# Reading a minibinder's interface with a histidine phosphatase family protein

The target was a histidine phosphatase family protein from a Patescibacteria bacterium: MSEITANTAHRFLIFRHGLATRNPNGYGEQILSAPLLDEGIPAIEKLGLFLAKSAGDFQYCSEILRCRQTAEIVTKITDKQFVFDARLNEYHQEPFPQFVERVDSFLVEAIEKADRFKQTRDATEEPVTIWICTHGAVIAALKHLLLEGSFSQENELDYTQPGELLEIWKKSLQLHIFN

The starting design was a 66-residue minibinder: MARRDLTREEFERRAERYLERRGVPAAERPARVAEASFRFTVARGNGSSLDRFGAVAKLFFPDLDR

Modelled complex:
Amino acid sequence: MSEITANTAHRFLIFRHGLATRNPNGYGEQILSAPLLDEGIPAIEKLGLFLAKSAGDFQYCSEILRCRQTAEIVTKITDKQFVFDARLNEYHQEPFPQFVERVDSFLVEAIEKADRFKQTRDATEEPVTIWICTHGAVIAALKHLLLEGSFSQENELDYTQPGELLEIWKKSLQLHIFN
Amino acid sequence: MARRDLTREEFERRAERYLERRGVPAAERPARVAEASFRFTVARGNGSSLDRFGAVAKLFFPDLDR
């Protein structure tokens, strides 16, 4: 587990894709293909308006369809383009250590890029701000890595709901709800 | 009133007992329960209705369904 992830000064705006299933069996075999539901779109539009008023130096997104569709809505509102990264894809049919390793690898790289950007930009008191569009298990992992420097199989998965945004900065956590 | 989902704790207790009944050695049970418990929690968070252990045991312990 990386101590660098627990000690970062950067601001994270991490959000879960919009509502994509009402099926009582969850996504089932459609975990890679389930699209956003129309009823989930208004919350994403409100989230996009929130992001439009926020700083945004880096934008990352899962490659999975429901996240790509969420990012498209946000891009139309904010005119900011997302970099897509498979390490942000939802937990699915993989050993737990492999899941944590890929999320940690993403986070370490994102922090390193933000550090370099901070060193090269004009002096300011504003934090580097990073947007991440992803999924419930990944948000839980990112939260624990950023706040505690580790994520274990036994940790609580205090799930951020579809269309919600988790703000993490200076070891503080704030949930934003748009429905 | 509709059935409610098993809690993580309820799932873990029943999973441990199930592994014991299926002859999984005691030394292996904690790791197996922890892995299955995580998968159970993710499935619930993704909208799966997981209200009966008998039905979900096949999903999380398919190697014991013989």

The site consisted mostly of target loops, including those around Asn25, Tyr91 and Gln153, with Phe96, Phe99 and Ala137 contributed by helices and Arg16 by a strand. The binder laid its second helix across this surface, while its first helix and the loop following the second also reached the target.

All structures and effects on binding described here were computed, and none has been tested by experiment.

## 1. Ala34→Ser

With Ala34→Ser, predicted binding was essentially unchanged. Ala34, in the binder's second helix, had only grazed the target's Gln153 and Glu154, and serine's hydroxyl formed hydrogen bonds to both. Why did that earn nothing? One possibility is that these polar groups were about as well satisfied by water. The starting design remained the best design so far.

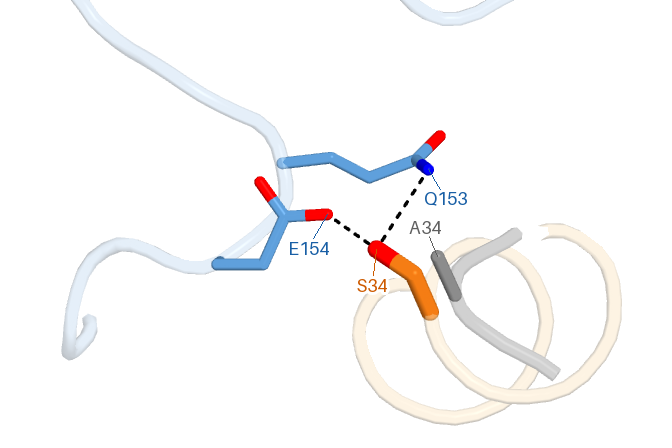
Ala34→Ser beside the target's Gln153 and Glu154, with the old side chain in gray, the new one in orange and target residues in blue. These views use one predicted model apiece and draw its polar contacts as dashes; the text follows the consensus of the predictions, so the two can differ.

## 2. Ala34→Ser/Val42→Ala

The mutant Ala34→Ser/Val42→Ala scored far below the starting design and was set aside. Val42, two turns along the helix from position 34, had rested against the target's Tyr91 and Ala137, and the mutant could no longer be placed reliably on the target. Since Ser34 alone had been harmless, suspicion fell on Ala42. Removing valine's methyl branches probably left a hydrophobic space unfilled.

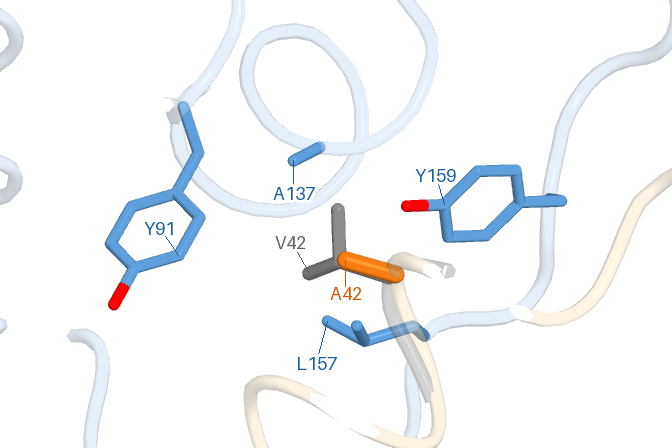
Val42→Ala, superimposed on the earlier design's pose, with the target's Tyr91, Ala137, Leu157 and Tyr159.

## 3. Arg39→Tyr

Arg39→Tyr reduced predicted binding, so arginine stayed. This second-helix residue had lain against the target's Tyr91, whereas the mutant's position on the target was uncertain. Arginine's long, flexible side chain can settle along an aromatic ring, and a stiffer tyrosine may have been unable to follow the same path.

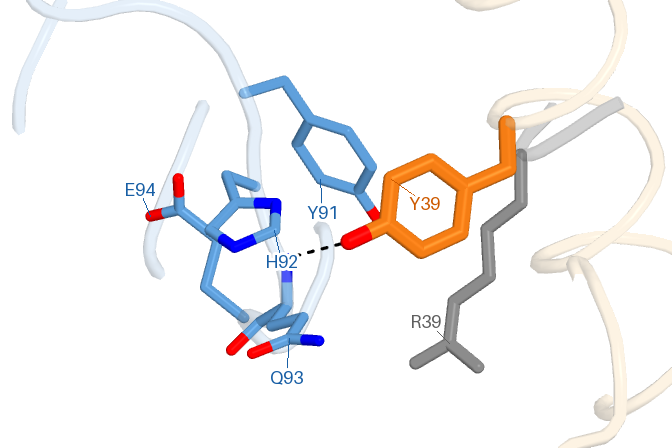
Arg39→Tyr near the target's Tyr91, His92, Gln93 and Glu94.

## 4. Thr41→Tyr

Thr41→Tyr was computed to be strongly unfavorable and was not kept. From the second helix, threonine had leaned on the target's Leu157. An aromatic ring might seem a reasonable partner for leucine, but no dependable arrangement of the complex emerged. Perhaps a broad, rigid ring could not fit so close to the helix backbone.

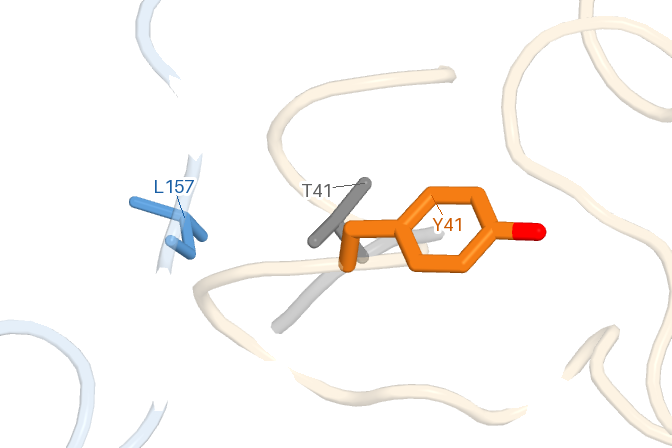
Thr41→Tyr, overlaid on the earlier design's pose, beside the target's Leu157.

## 5. Glu35→Met

Predicted binding fell sharply with Glu35→Met, and the substitution was dropped. Glu35, also in the second helix, had merely brushed the target's Gln153, yet with methionine the binding mode became uncertain. So slight a contact does not explain the loss. The glutamate's charge may have mattered within the arginine-rich binder itself.

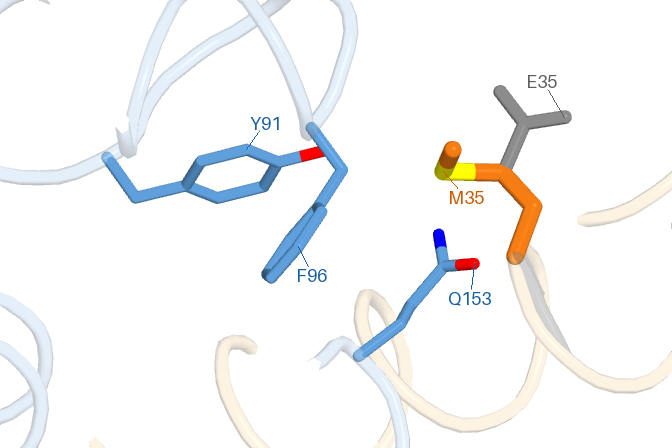
Glu35→Met, shown on the earlier design's pose, with the target's Tyr91, Phe96 and Gln153.

## 6. Val42→Leu/Gly45→Tyr

Val42→Leu/Gly45→Tyr scored well below the starting design, which still stood. Both positions face the target from the second helix: Val42 had met the target's Tyr91 and Ala137, and the backbone of Gly45 had hydrogen-bonded to the target's Arg16. The mutant gave no trustworthy complex. Enlarging both side chains could have held the helix off the surface, although neither substitution can be blamed individually.

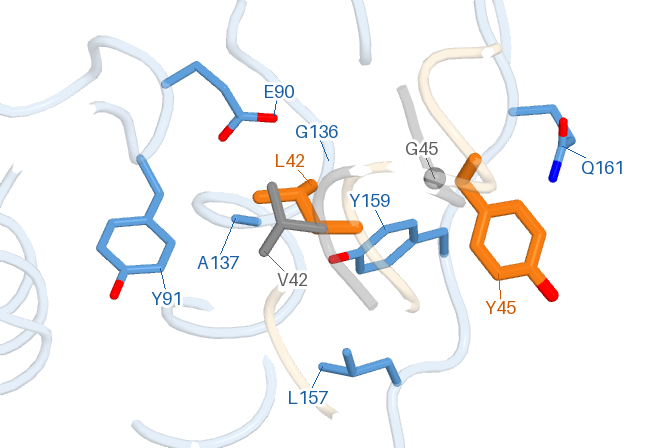
Val42→Leu/Gly45→Tyr among target residues including Glu90, Tyr91, Ala137, Leu157 and Tyr159.

## 7. Ser48→Tyr

Ser48→Tyr was computed to be unfavorable, and serine was retained. In the loop after the second helix, Ser48 had made a hydrogen bond to the backbone of the target's Asn25. Tyrosine lost that bond and instead lay against the target's Asn25 and Gly26. The exchange suggests that a short, well-placed hydroxyl suited this target loop better than a ring resting on it.

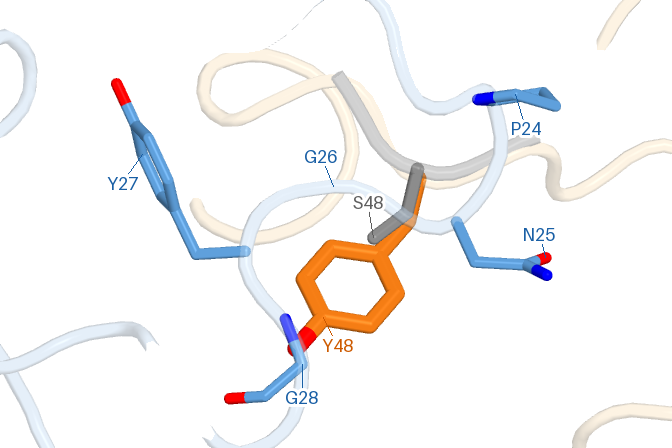
Ser48→Tyr beside the target loop running from Pro24 to Gly28.

## 8. Phe38→Glu

For Phe38→Glu, predicted binding was greatly reduced, and the mutant went no further. Phe38 had projected from the second helix into a pocket lined by the target's Tyr91, Phe96, Phe99, Phe151, Gln153 and Leu157. With glutamate, the model found no convincing way to dock the binder. The likely cost was twofold: the ring's close fit was lost, and a carboxylate would have to shed water to enter largely nonpolar surroundings.

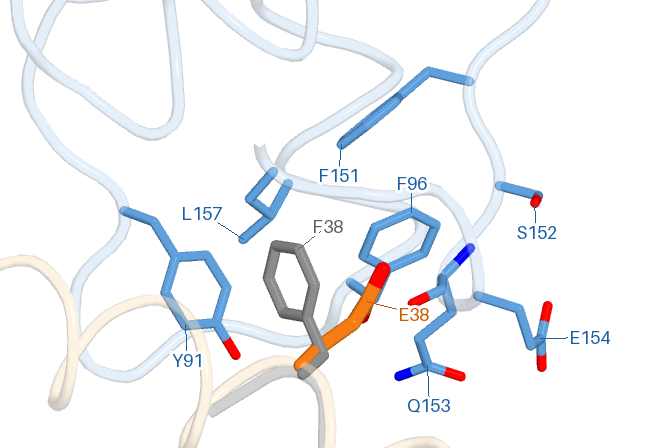
Phe38→Glu, placed on the earlier design's pose, with target residues including Tyr91, Phe96, Phe151 and Leu157.

## 9. Arg8→Gly/Ala34→Val

The pair Arg8→Gly/Ala34→Val proved highly unfavorable in the calculation and was discarded. Arg8 had reached from the first helix to hydrogen-bond with the backbone of the target's Gln153 and Asn155, while Ala34 lightly touched the same loop. The mutant's placement was unresolved. Glycine cannot supply those side-chain bonds, and valine might crowd the loop, so either change could have been responsible.

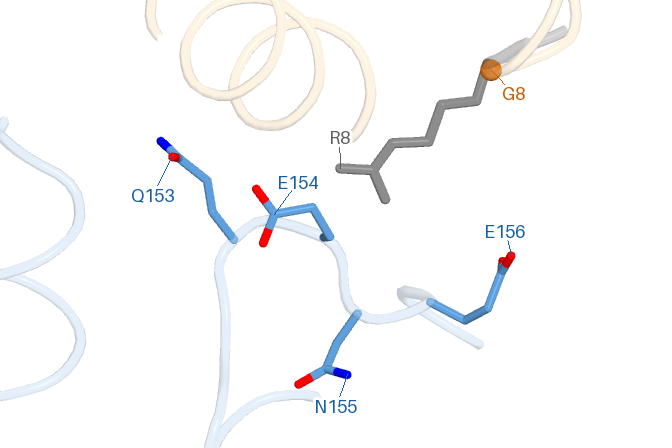
Arg8→Gly, superimposed on the earlier design's pose, beside the target's Gln153, Glu154, Asn155 and Glu156.

## 10. Arg8→Glu

Arg8→Glu scored far below the starting design, so Arg8 remained. Where arginine had bonded to the backbone of the target's Gln153 and Asn155, glutamate left the binder without a well-defined position. A carboxylate cannot donate hydrogen bonds to backbone carbonyls, and it would probably be repelled by the target's Glu154 and Glu156. Together with the previous mutant, this suggested that the loop favored a positively charged donor.

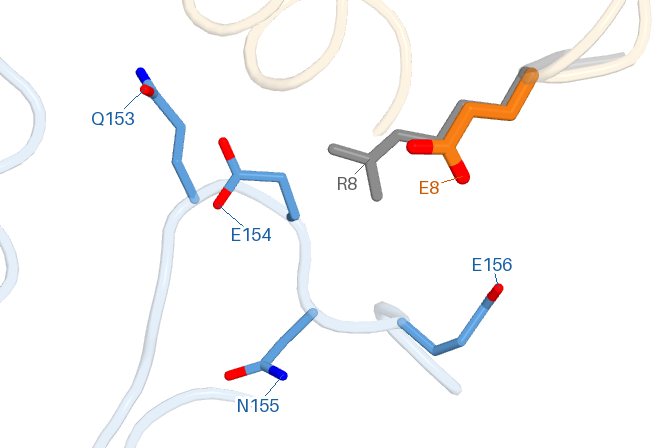
Arg8→Glu, overlaid on the earlier design's pose, facing target residues Gln153 through Glu156.

## 11. Glu35→Tyr/Gly45→Trp

Glu35→Tyr/Gly45→Trp brought a steep drop in predicted binding, and neither substitution was carried forward. The binder's Glu35 had skimmed the target's Gln153, and Gly45 had offered its backbone to the target's Arg16. No reliable complex was obtained for the mutant. Tryptophan may have been too bulky for so close an approach, but replacing Glu35 had already been costly on its own, so the cause remained ambiguous.

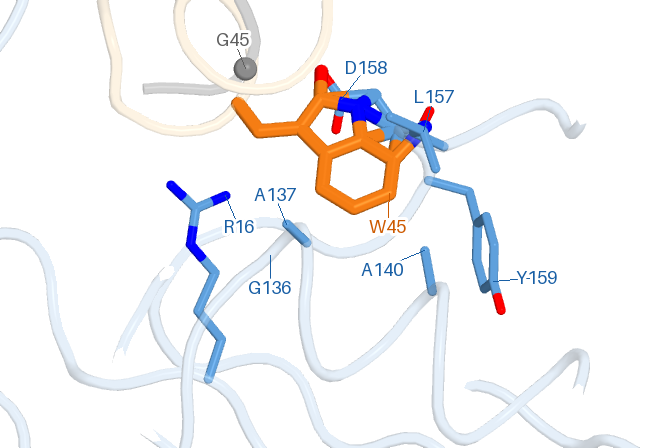
Gly45→Trp among target residues including Arg16, Ala137, Leu157 and Tyr159.

## 12. Thr41→Arg

With Thr41→Arg, predicted binding improved, and this mutant became the best design so far. Arginine preserved threonine's contact with the target's Leu157 and added hydrogen bonds to the backbone of the target's Gln153 and Asn155.

Those had been the partners of the binder's Arg8, which now switched to a backbone hydrogen bond with the target's Glu154 and a salt bridge with its Glu156. Meanwhile, the binder's Phe38 lost touch with Leu157.

Compare tyrosine at the same position. Both replacements were large, so size alone was unlikely to be the issue. Arginine's slender, flexible chain could apparently pass along the leucine and deliver a positive tip to the acidic loop.

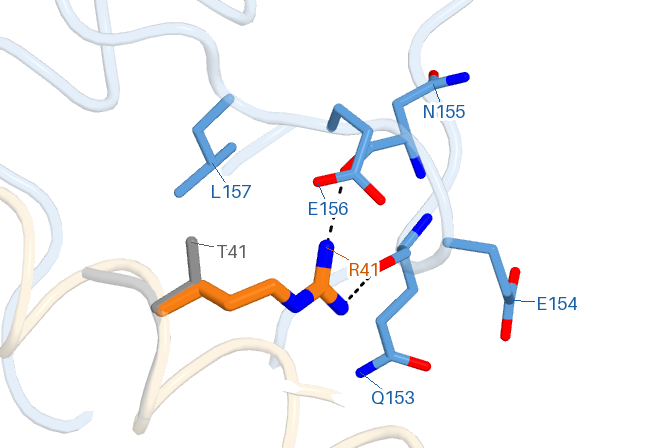
Thr41→Arg beside the target's Gln153, Glu154, Asn155, Glu156 and Leu157.

## 13. Thr7→Ser/Ala34→Ser

Added to the Arg41 design, Thr7→Ser/Ala34→Ser was computed to be favorable, and both substitutions joined the best design so far. Position 7, in the loop before the first helix, had no persistent target contact as either residue. Ser34 again turned a glancing touch into hydrogen bonds with the target's Gln153 and Glu154, and the binder's Phe38 regained its contact with the target's Leu157.

Recall that Ser34 had made no appreciable difference in the starting design. It may have become useful alongside Arg41, or Ser7 may have helped indirectly. This mutant could not separate the two.

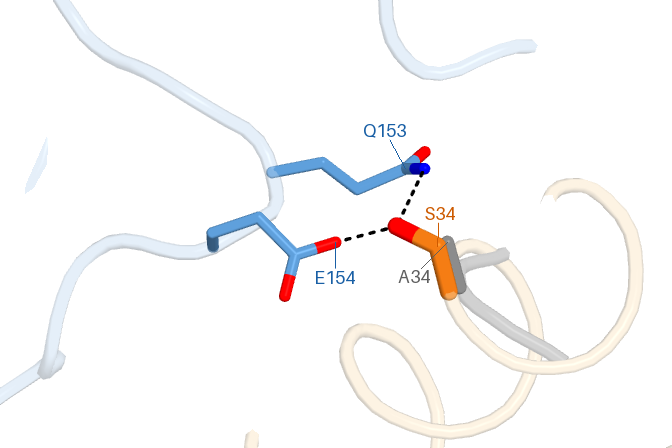
Ala34→Ser with the target's Gln153 and Glu154.

## 14. Asn46→Val

Asn46→Val scored far below the best design so far and was not adopted. By this stage Asn46, at the end of the second helix, nestled against the target's Tyr27 and Tyr159 and hydrogen-bonded to its Glu90 and Tyr159. With valine, the binder's orientation was in doubt. Valine is similar in size but lacks the amide, so it probably left those polar target groups without a partner.

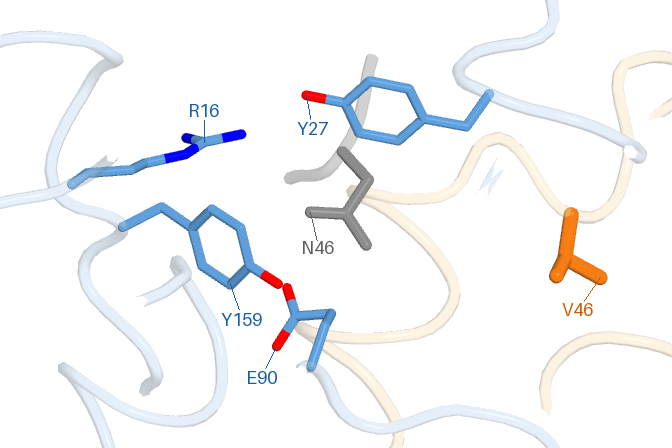
Asn46→Val, shown on the earlier design's pose, with the target's Arg16, Tyr27, Glu90 and Tyr159.

## 15. Asp5→Pro

Predicted binding improved with Asp5→Pro, and the substitution was kept. Neither residue made lasting contact with the target from this position in the binder's opening loop. Elsewhere, the binder's Ser49 traded its nonpolar contact with the target's Pro24 for a further hydrogen bond to that residue's backbone. These contacts offer no clear explanation. Proline may have stiffened the loop leading toward Arg8, or removing a negative charge may have helped against an acidic site.

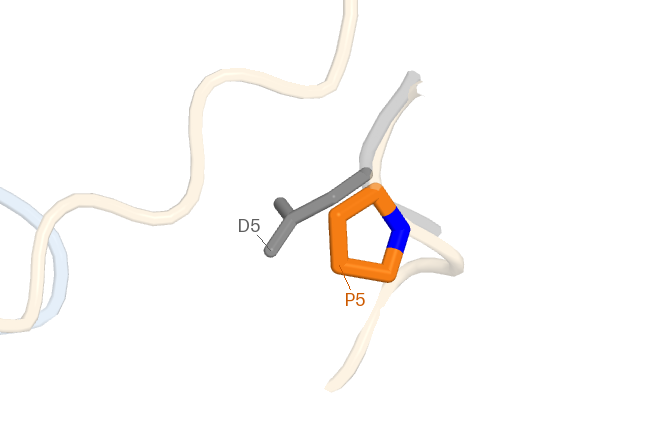
Asp5→Pro in the binder, with no target residue near enough to be drawn.

## The final design and what the target favored

The best design overall carried Asp5→Pro/Thr7→Ser/Ala34→Ser/Thr41→Arg. It scored far above the start, and its interface was predicted with confidence.

Its sequence was: MARRPLSREEFERRAERYLERRGVPAAERPARVSEASFRFRVARGNGSSLDRFGAVAKLFFPDLDR

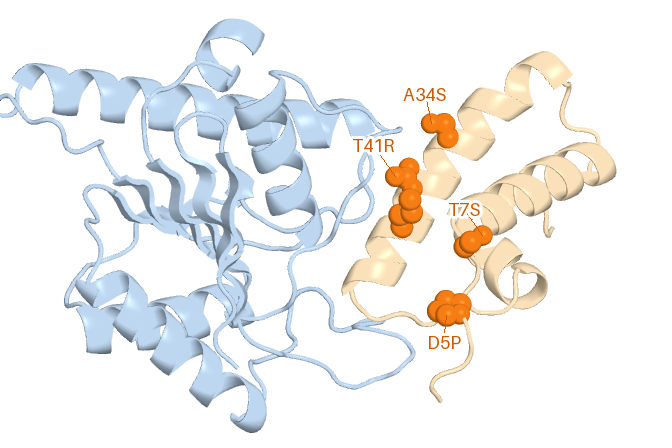
The whole final complex, with the target in pale blue, the binder in pale orange and the side chains that differ from the start as orange spheres.

What did this target want? The predictions favored a closely fitted second helix, with aromatic Phe38 in the pocket formed by the target's Tyr91, Phe96, Phe151 and Leu157. Next to it, compact, hydrophobic Val42 and flexible Arg39 met the target's Tyr91. Gly45 offered its backbone to the target's Arg16, although bulky replacements there were tried only alongside other substitutions.

At the target's acidic loop, Gln153 through Glu156, the models preferred long, positive hydrogen-bond donors at binder positions 8 and 41. Arg8 ended with salt bridges to the target's Glu154 and Glu156, and Ser34 added hydrogen bonds of uncertain individual value. The binder's Glu12 sat near the like-charged Glu154, a possible liability that was never tested. At the other end, the predictions favored small polar residues: Asn46 for the target's Glu90 and Tyr159, and Ser48 for the backbone of its Asn25. Away from the interface, they favored Pro5.

The predictions argued against negative charge at binder positions 8 and 38, tyrosine at 39, 41 or 48, shrinking Val42, and giving up either the amide of Asn46 or the seemingly peripheral Glu35.